# Mutating a minibinder against a Gossypium terpene synthase domain

The target is a terpene synthase N-terminal domain-containing protein from Gossypium.

Target sequence: MPVFSSRAMFRNYDKHRKQKSDPKGKLSDVFRSYADSNGELNKEKLKDAFLHLDAAMPYRQAEEALRVVGKSYYINIKDETDLNTLVDYAYNKGYGYSI

Starting binder: DYKKIMKNFRKFPKKIQKRIILEIAREIARKFLIERAKELGFKSEEEFNRAVEKLARKALPEVLIYLEKFPRSNKLVNLIREVVADILDN

A model of the two together, with the target as the first chain:
């Protein structure tokens, strides 16, 4: 049975991803900029943030982000764990990638 | 940048539109599946390529439905990415 090596595939793809520094930091800055005075991102503010990121379906992304972070109504950016989960979600969906 | 392609995309025949969507979807699927390759445990390049094709072909009808619902949308690449990601996550 042939052994499939994923490292060669990862090396080529990983080079393209590393062309830009700190995409997660830039994503974090975007979400922080849409939070209200209490640090809260409700569905509408999340939608606006995803629209800023050029999402084609920003309301759907806002709904998914709430579900992924495990919140029903808002994400509080002051909770660093929740903010990092939100940023990871957006990064894994490709929003931090700017080639 | 696919934004320039999107300006002319809706003028192409439907057969050409589907080819463009499918090609972009394959590229996006490759990127997503590479990131998950360790987790998914592909045993061969052939198995990987089949997964890419299956994912891209699942995305095609969803993308077409959205483009018909939203005729002013010009975010083709981001739409395809969002659809592919939704299929992978669900």
């Amino acid at each position: 049975m042939p052994v499939f090596s994923s490292r060669a595939m990862f090396r080529n793809y990983d080079k393209h991803r590393k062309q830009k520094s700190d995409p997660k930091g830039k994503l974090s800055d975007v979400f922080r900029s849409y939070a209200d005075s209490n640090g809260e991102l409700n569905k509408e503010k999340l939608k606006d943030a995803f629209l800023h990121l050029d999402a084609a379906m920003p309301y759907r992304q806002a709904e998914e982000a709430l579900r992924v972070v495990g919140k029903s109504y808002y994400i509080n950016i002051k909770d660093e764990t929740d903010l990092n989960t939100l940023v990871d979600y957006a990064y894994n969906k490709g929003y931090g990638y700017s080639i | 940048d696919y934004k320039k392609i999107m300006k002319n995309f809706r003028k192409f025949p439907k057969k050409i539109q589907k080819r463009i969507i499918l090609e972009i979807a394959r590229e996006i699927a490759r990127k997503f599946l590479i990131e998950r390759a360790k987790e998914l445990g592909f045993k061969s390049e052939e198995e990987f390529n089949r997964a890419v094709e299956k994912l891209a072909r699942k995305a095609l009808p969803e993308v077409l439905i959205y483009l018909e619902k939203f005729p002013r949308s010009n975010k083709l690449v981001n739409l395809i990415r969002e659809v592919v990601a939704d299929i992978l996550d669900n």

All structures and binding changes here are computed by a model, and none is measured.

## Trial 1: A37L and K43F

Together, A37L and K43F seem to hurt predicted binding badly. Binder A37 only grazes target S6 and M9, and binder K43 grazes target V3 and F4. The bulkier variant has no reliable placement, so the cause is unclear. The starting binder remains the template, meaning the best design so far.

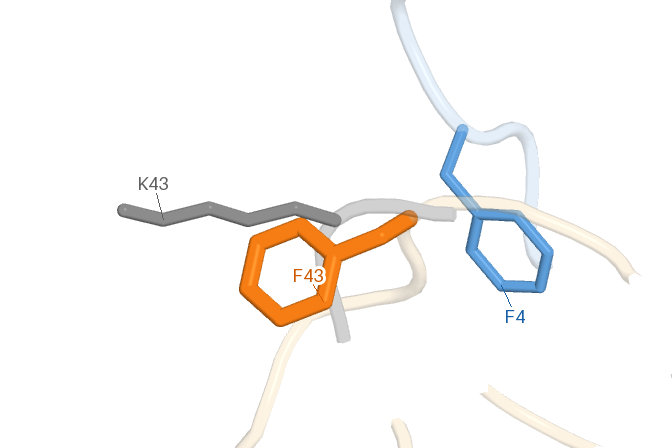
K43F near target F4, overlaid on the earlier pose, with the old side chain gray, the new one orange and the target blue. Throughout, dashed lines are the polar contacts of just the one model drawn; a bond that most other predictions lack is treated as absent in the text.

## Trial 2: F32V and S44P

F32V with S44P is predicted to be harmful to binding. Binder F32 rests against target K93, while loop residue S44 skims target F4. Valine has less reach and proline restricts the backbone, so either could matter, but the variant's pose is uncertain. Both are dropped.

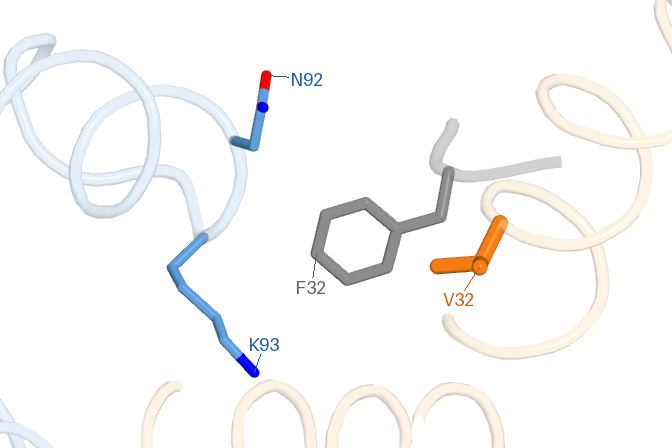
F32V near target N92 and K93.

## Trial 3: S44I and Y66I

With S44I and Y66I, predicted binding deteriorates sharply. Binder Y66 hydrogen-bonds to the backbone of target A56 and lies against target M57. Isoleucine offers neither hydroxyl nor ring, but with S44 also changed and no trustworthy pose, blame cannot be assigned. The template stays.

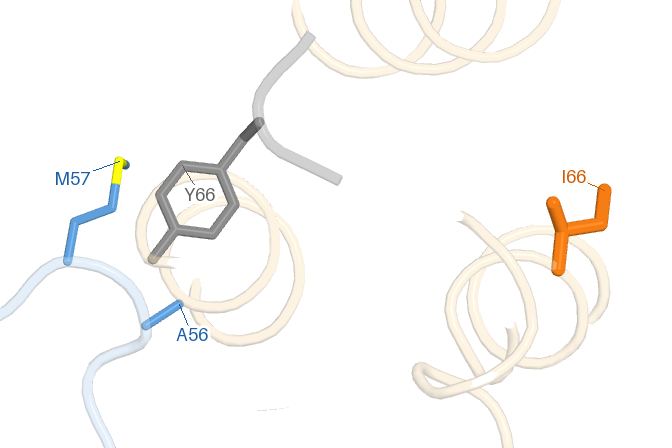
Y66I near target A56 and M57, overlaid on the earlier pose.

## Trial 4: F32H and R81K

For F32H and R81K, the model expects binding to rise greatly, and this becomes the template. Binder position 32, on helix 2, moves from target K93 to N92. On helix 4, R81 lay against target K93 and G94, whereas K81 hydrogen-bonds to the backbone of target G94 and Y97 and touches I99. Lysine's compact amino group may suit this loop's carbonyls.

The pose also shifts. Binder E27 and I28 reach target I99, and binder K31 reaches target Y97, while the salt bridge from binder D89 to target K93 disappears. Closer engagement of the target's C-terminal tail plausibly explains the gain, though neither mutation earns sole credit.

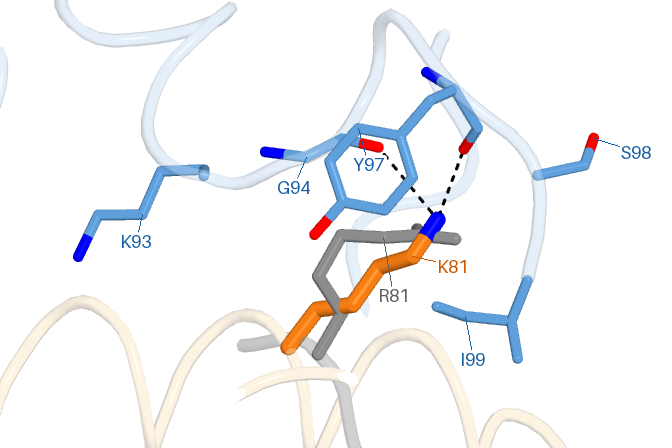
R81K with target K93, G94, Y97, S98 and I99.

## Trial 5: E35M and E45M

With E35M and E45M in place, the target is predicted to be engaged better, and both are kept. In the template, binder E35 hardly reaches target R17 and Y91. M35 settles against target Y91 and Y97, whose rings probably suit a flexible, nonpolar side chain. Binder H32 gains hydrogen bonds to target Y97 and the N92 backbone. Binder position 45 loses its contact with target F4, making M35 the likelier, though unproven, contributor.

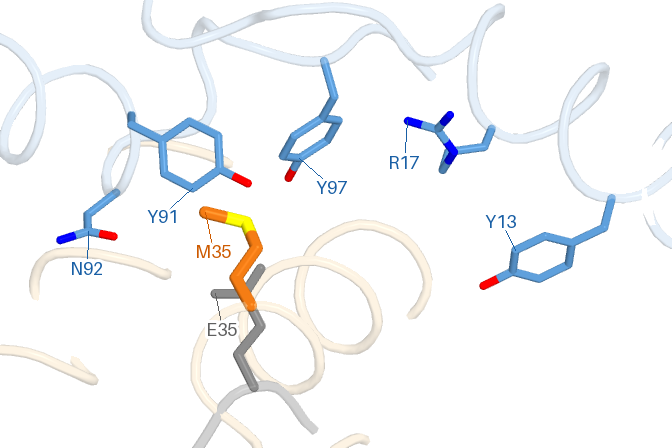
E35M with target Y13, R17, Y91, N92 and Y97.

## Trial 6: E82R

Given E82R, the binder is expected to bind far less strongly. Binder E82, on helix 4, hydrogen-bonds to target Y95 and the backbone of A56 and M57, and also contacts target A55 and Q61. Its carboxylate can accept bonds from backbone NH groups, which arginine cannot. That probably explains why no convincing pose emerges. E82 stays.

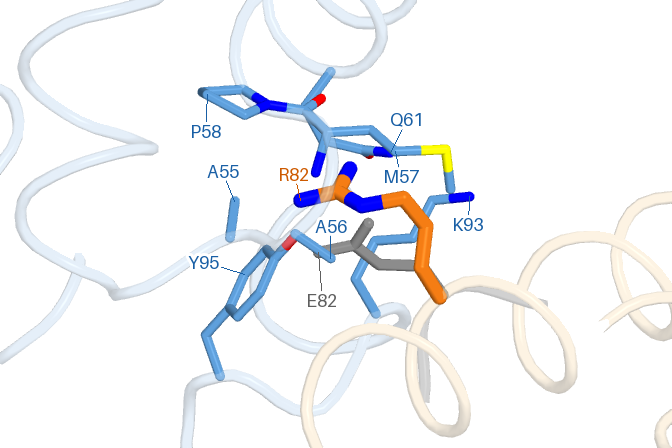
E82R near target A55, A56, M57, Q61 and Y95, overlaid on the earlier pose.

## Trial 7: K31G and K81Q

The K31G and K81Q pair seems to hurt modelled binding severely and is discarded. Glycine removes the binder side chain lying against target Y97 and may destabilize helix 2. Glutamine replaces the charged group that bonds to the backbone of target G94 and Y97. With no dependable pose, these effects cannot be separated.

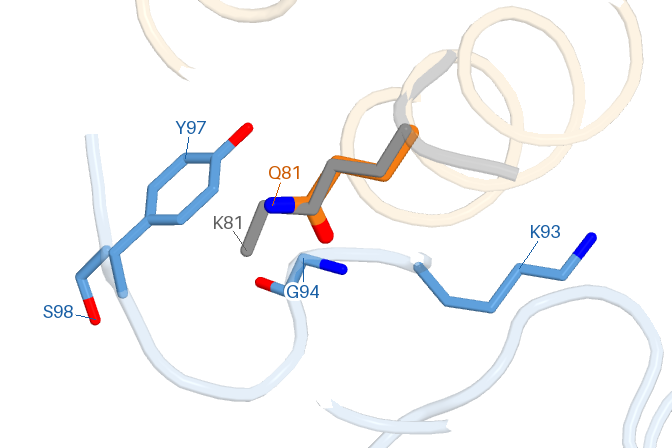
K81Q near target G94 and Y97, overlaid on the earlier pose.

## Trial 8: I28V

I28V is predicted to be beneficial for binding and joins the template. Both side chains contact target I99, and binder H32 now also leans on target Y97. Trimming a carbon may let helix 2 sit more comfortably against the tail while preserving a nonpolar contact.

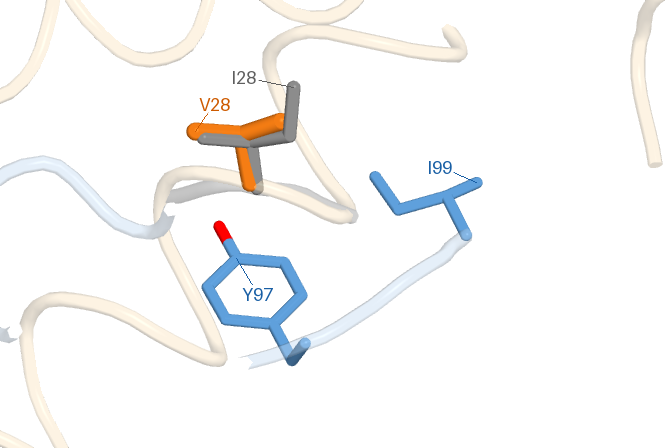
I28V with target Y97 and I99, with the old binder overlaid on the new pose.

## Trial 9: V28A and Y66F

With V28A and Y66F, computed binding deteriorates greatly, so neither is kept. Binder A28 only brushes target Y97 and I99. Binder F66 still touches target M57 but loses the hydrogen bond to the A56 backbone. Binder R36 also lets go of the target N92 backbone. This trial alone cannot say which loss matters.

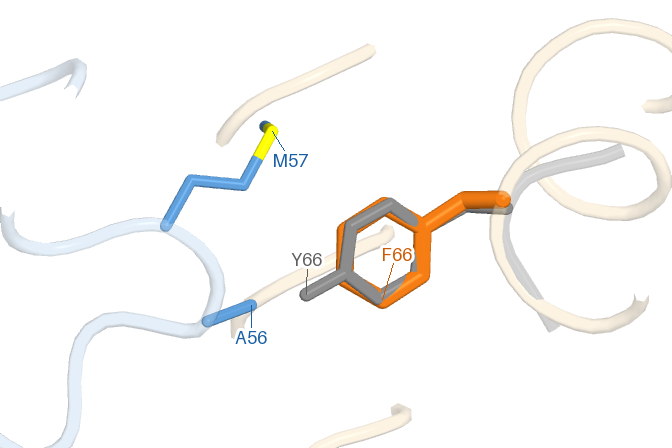
Y66F with target A56 and M57.

## Trial 10: Y66F

For Y66F alone, the model expects binding to hold, and the template keeps Y66. The ring still meets target M57, so the hydrogen bond to target A56 appears dispensable. This points to V28A as the main problem in trial 9: alanine is probably too short to support target I99.

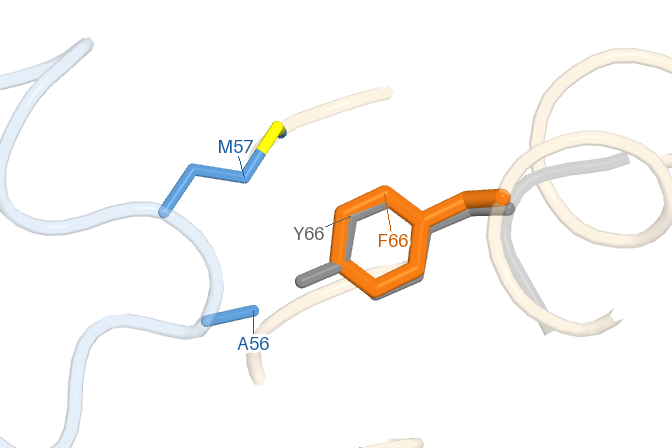
Y66F beside target A56 and M57.

## Trial 11: F42Y and N78R

With F42Y and N78R in place, predicted engagement is far worse, and both are dropped. Binder F42 has no lasting target contact, whereas binder N78 hydrogen-bonds to the backbone of target L53 and D54. Arginine may be too long for that spot, although the pose is unreliable and F42Y could contribute.

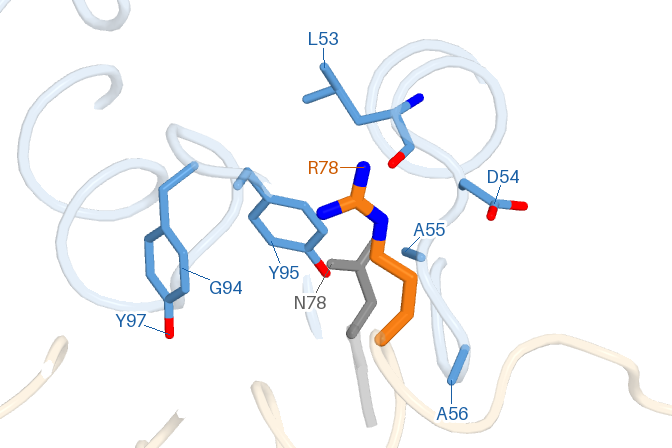
N78R near target L53, D54 and Y95.

## Trial 12: R72D and L79F

Edited by R72D and L79F, the binder is expected to bind more strongly and becomes the template. Binder L79 touches target A56, and the broader F79 covers M57 too. This nonpolar packing may outweigh the loss of binder Y66's hydrogen bond and some of binder E82's packing. Binder position 72 makes no steady contact before or after, but an indirect effect remains possible.

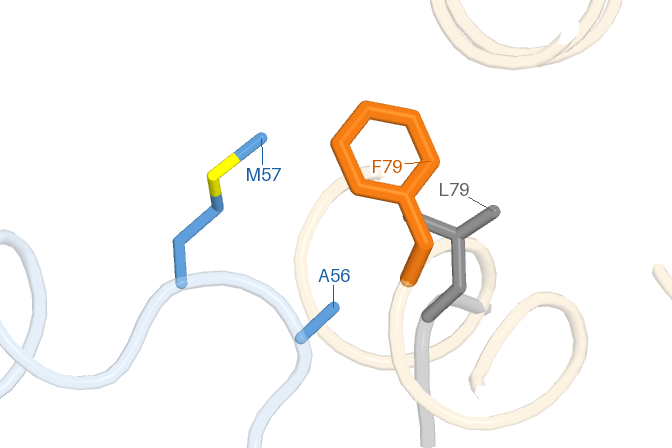
L79F with target A56 and M57.

## Trial 13: V28N and K75Q

V28N with K75Q seems to hurt predicted binding greatly, and the template stands. Binder K75 forms a salt bridge with target D54, which neutral glutamine cannot do. Asparagine puts a polar group where binder V28 now lightly touches target Y97 and I99. Either could be costly, and the variant has no reliable pose.

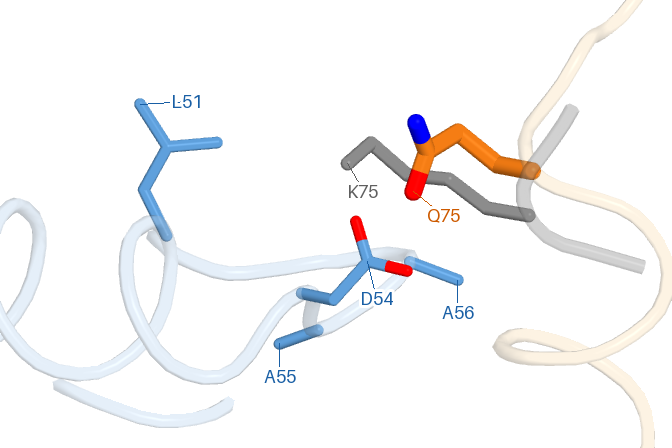
K75Q near target D54 and A56, overlaid on the earlier pose.

## Trial 14: F48L and E82M

F48L with E82M is predicted to be very harmful and is rejected. Binder F48 has no persistent target contact, though it may support the fold. Methionine cannot reproduce binder E82's hydrogen bonds to target A56, M57 and Y95. The pose is uncertain, but trial 6 makes position 82 the stronger suspect.

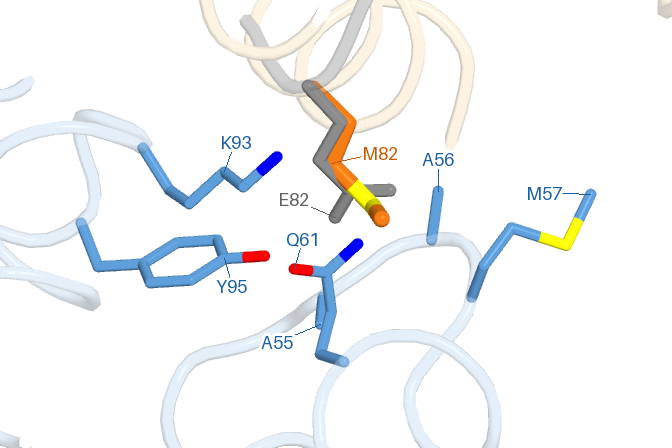
E82M near target A56, M57, Q61 and Y95, overlaid on the earlier pose.

## Trial 15: I34R and K81Q

With I34R and K81Q, modelled binding deteriorates steeply, so both are set aside. Arginine puts a charge where binder I34 meets target Y13, and no credible pose results. K81Q now appears in two poor variants, which suggests that the target's tail prefers lysine, although K81Q is never tested alone.

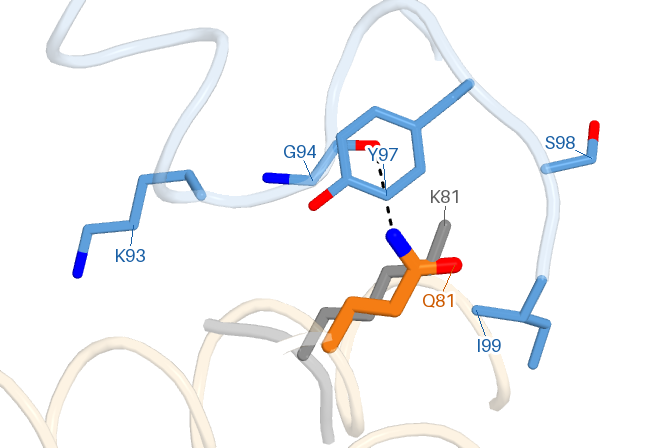
K81Q near target G94, Y97 and I99.

## Trial 16: M45F

For M45F, the model expects binding to hold, and M45 is retained. Binder M45 touches target M9 in the current template, while F45 makes no steady contact. This contact therefore seems to contribute little.

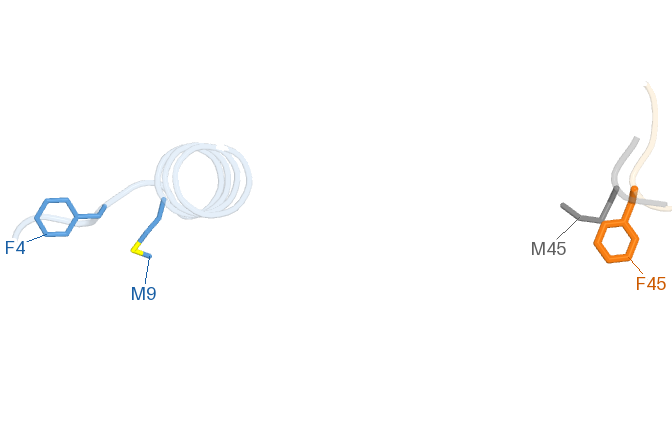
M45F near target F4 and M9.

## Trial 17: M45I and E82D

With M45I and E82D in place, the target is predicted to be engaged much worse, and neither is kept. Binder I45 scarcely reaches target M9, a kind of loss tolerated in trial 16. Binder D82 hydrogen-bonds to target Q61 and Y95 but no longer to the A56 and M57 backbone. Aspartate keeps the charge, so its shorter reach is the likely problem.

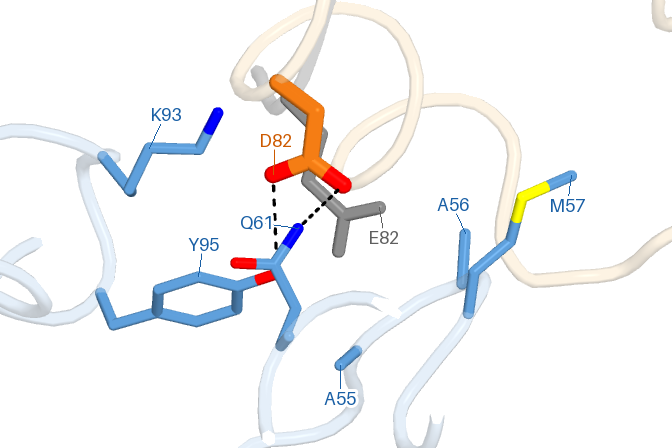
E82D with target A56, M57, Q61, K93 and Y95.

## Trial 18: V77A

Given V77A, the binder is expected to bind less strongly, so valine stays. Binder V77, on helix 4, sits against target I99, which alanine barely reaches. Binder E27 loses its contact with I99 too. The end of the tail apparently needs more nonpolar surface than a methyl group supplies.

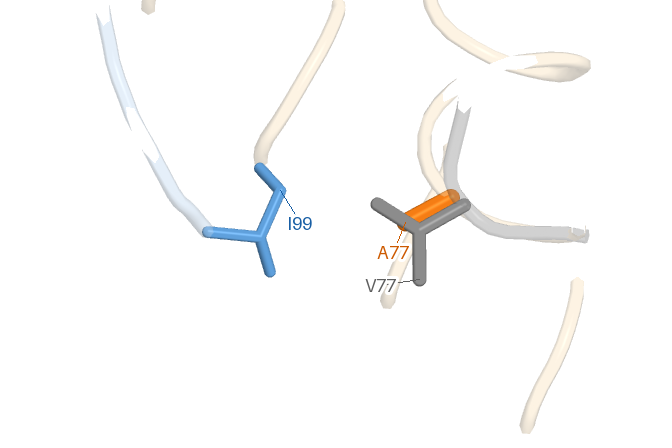
V77A with target I99.

## The best design and what the target wants

The best design is the template from trial 12, carrying I28V, F32H, E35M, E45M, R72D, L79F and R81K. Its interface is confidently modelled, and it is predicted to bind far better than the start.

Final binder: DYKKIMKNFRKFPKKIQKRIILEIAREVARKHLIMRAKELGFKSMEEFNRAVEKLARKALPEVLIYLEKFPDSNKLVNFIKEVVADILDN

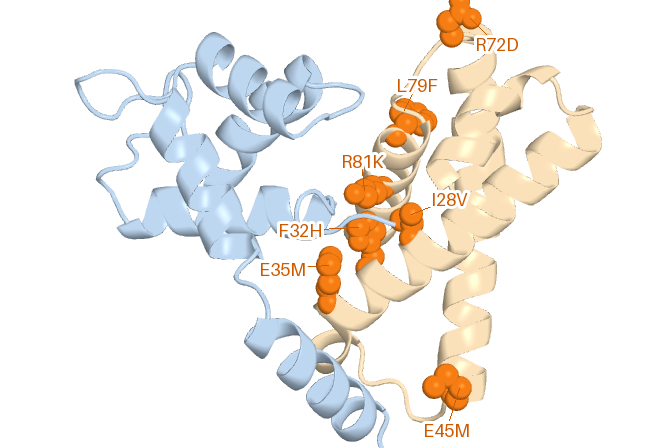
The final complex, with the target pale blue, the binder pale orange and side chains that differ from the start as orange spheres.

At the target loop from D54 to M57, the predictions favor glutamate at binder position 82, with the charge and length to reach the backbone. Nearby, the best design uses K75 for a salt bridge, N78 for backbone bonding and F79 for nonpolar cover, though none is tested alone. Binder D86 pairs with target R60 and K93.

At the target's C-terminal end, the predictions favor lysine at binder position 81 for backbone hydrogen bonds, with binder K31, H32 and M35 against target Y97. Near target I99, they favor valine at binder positions 28 and 77.

Binder position 45 tolerates phenylalanine, and position 66 can spare its hydroxyl. The predictions argue against reversing, removing or shortening the acid at 82, and against shrinking 28 or 77 to alanine. Less certainly, they discourage giving up the lysines at 75 and 81.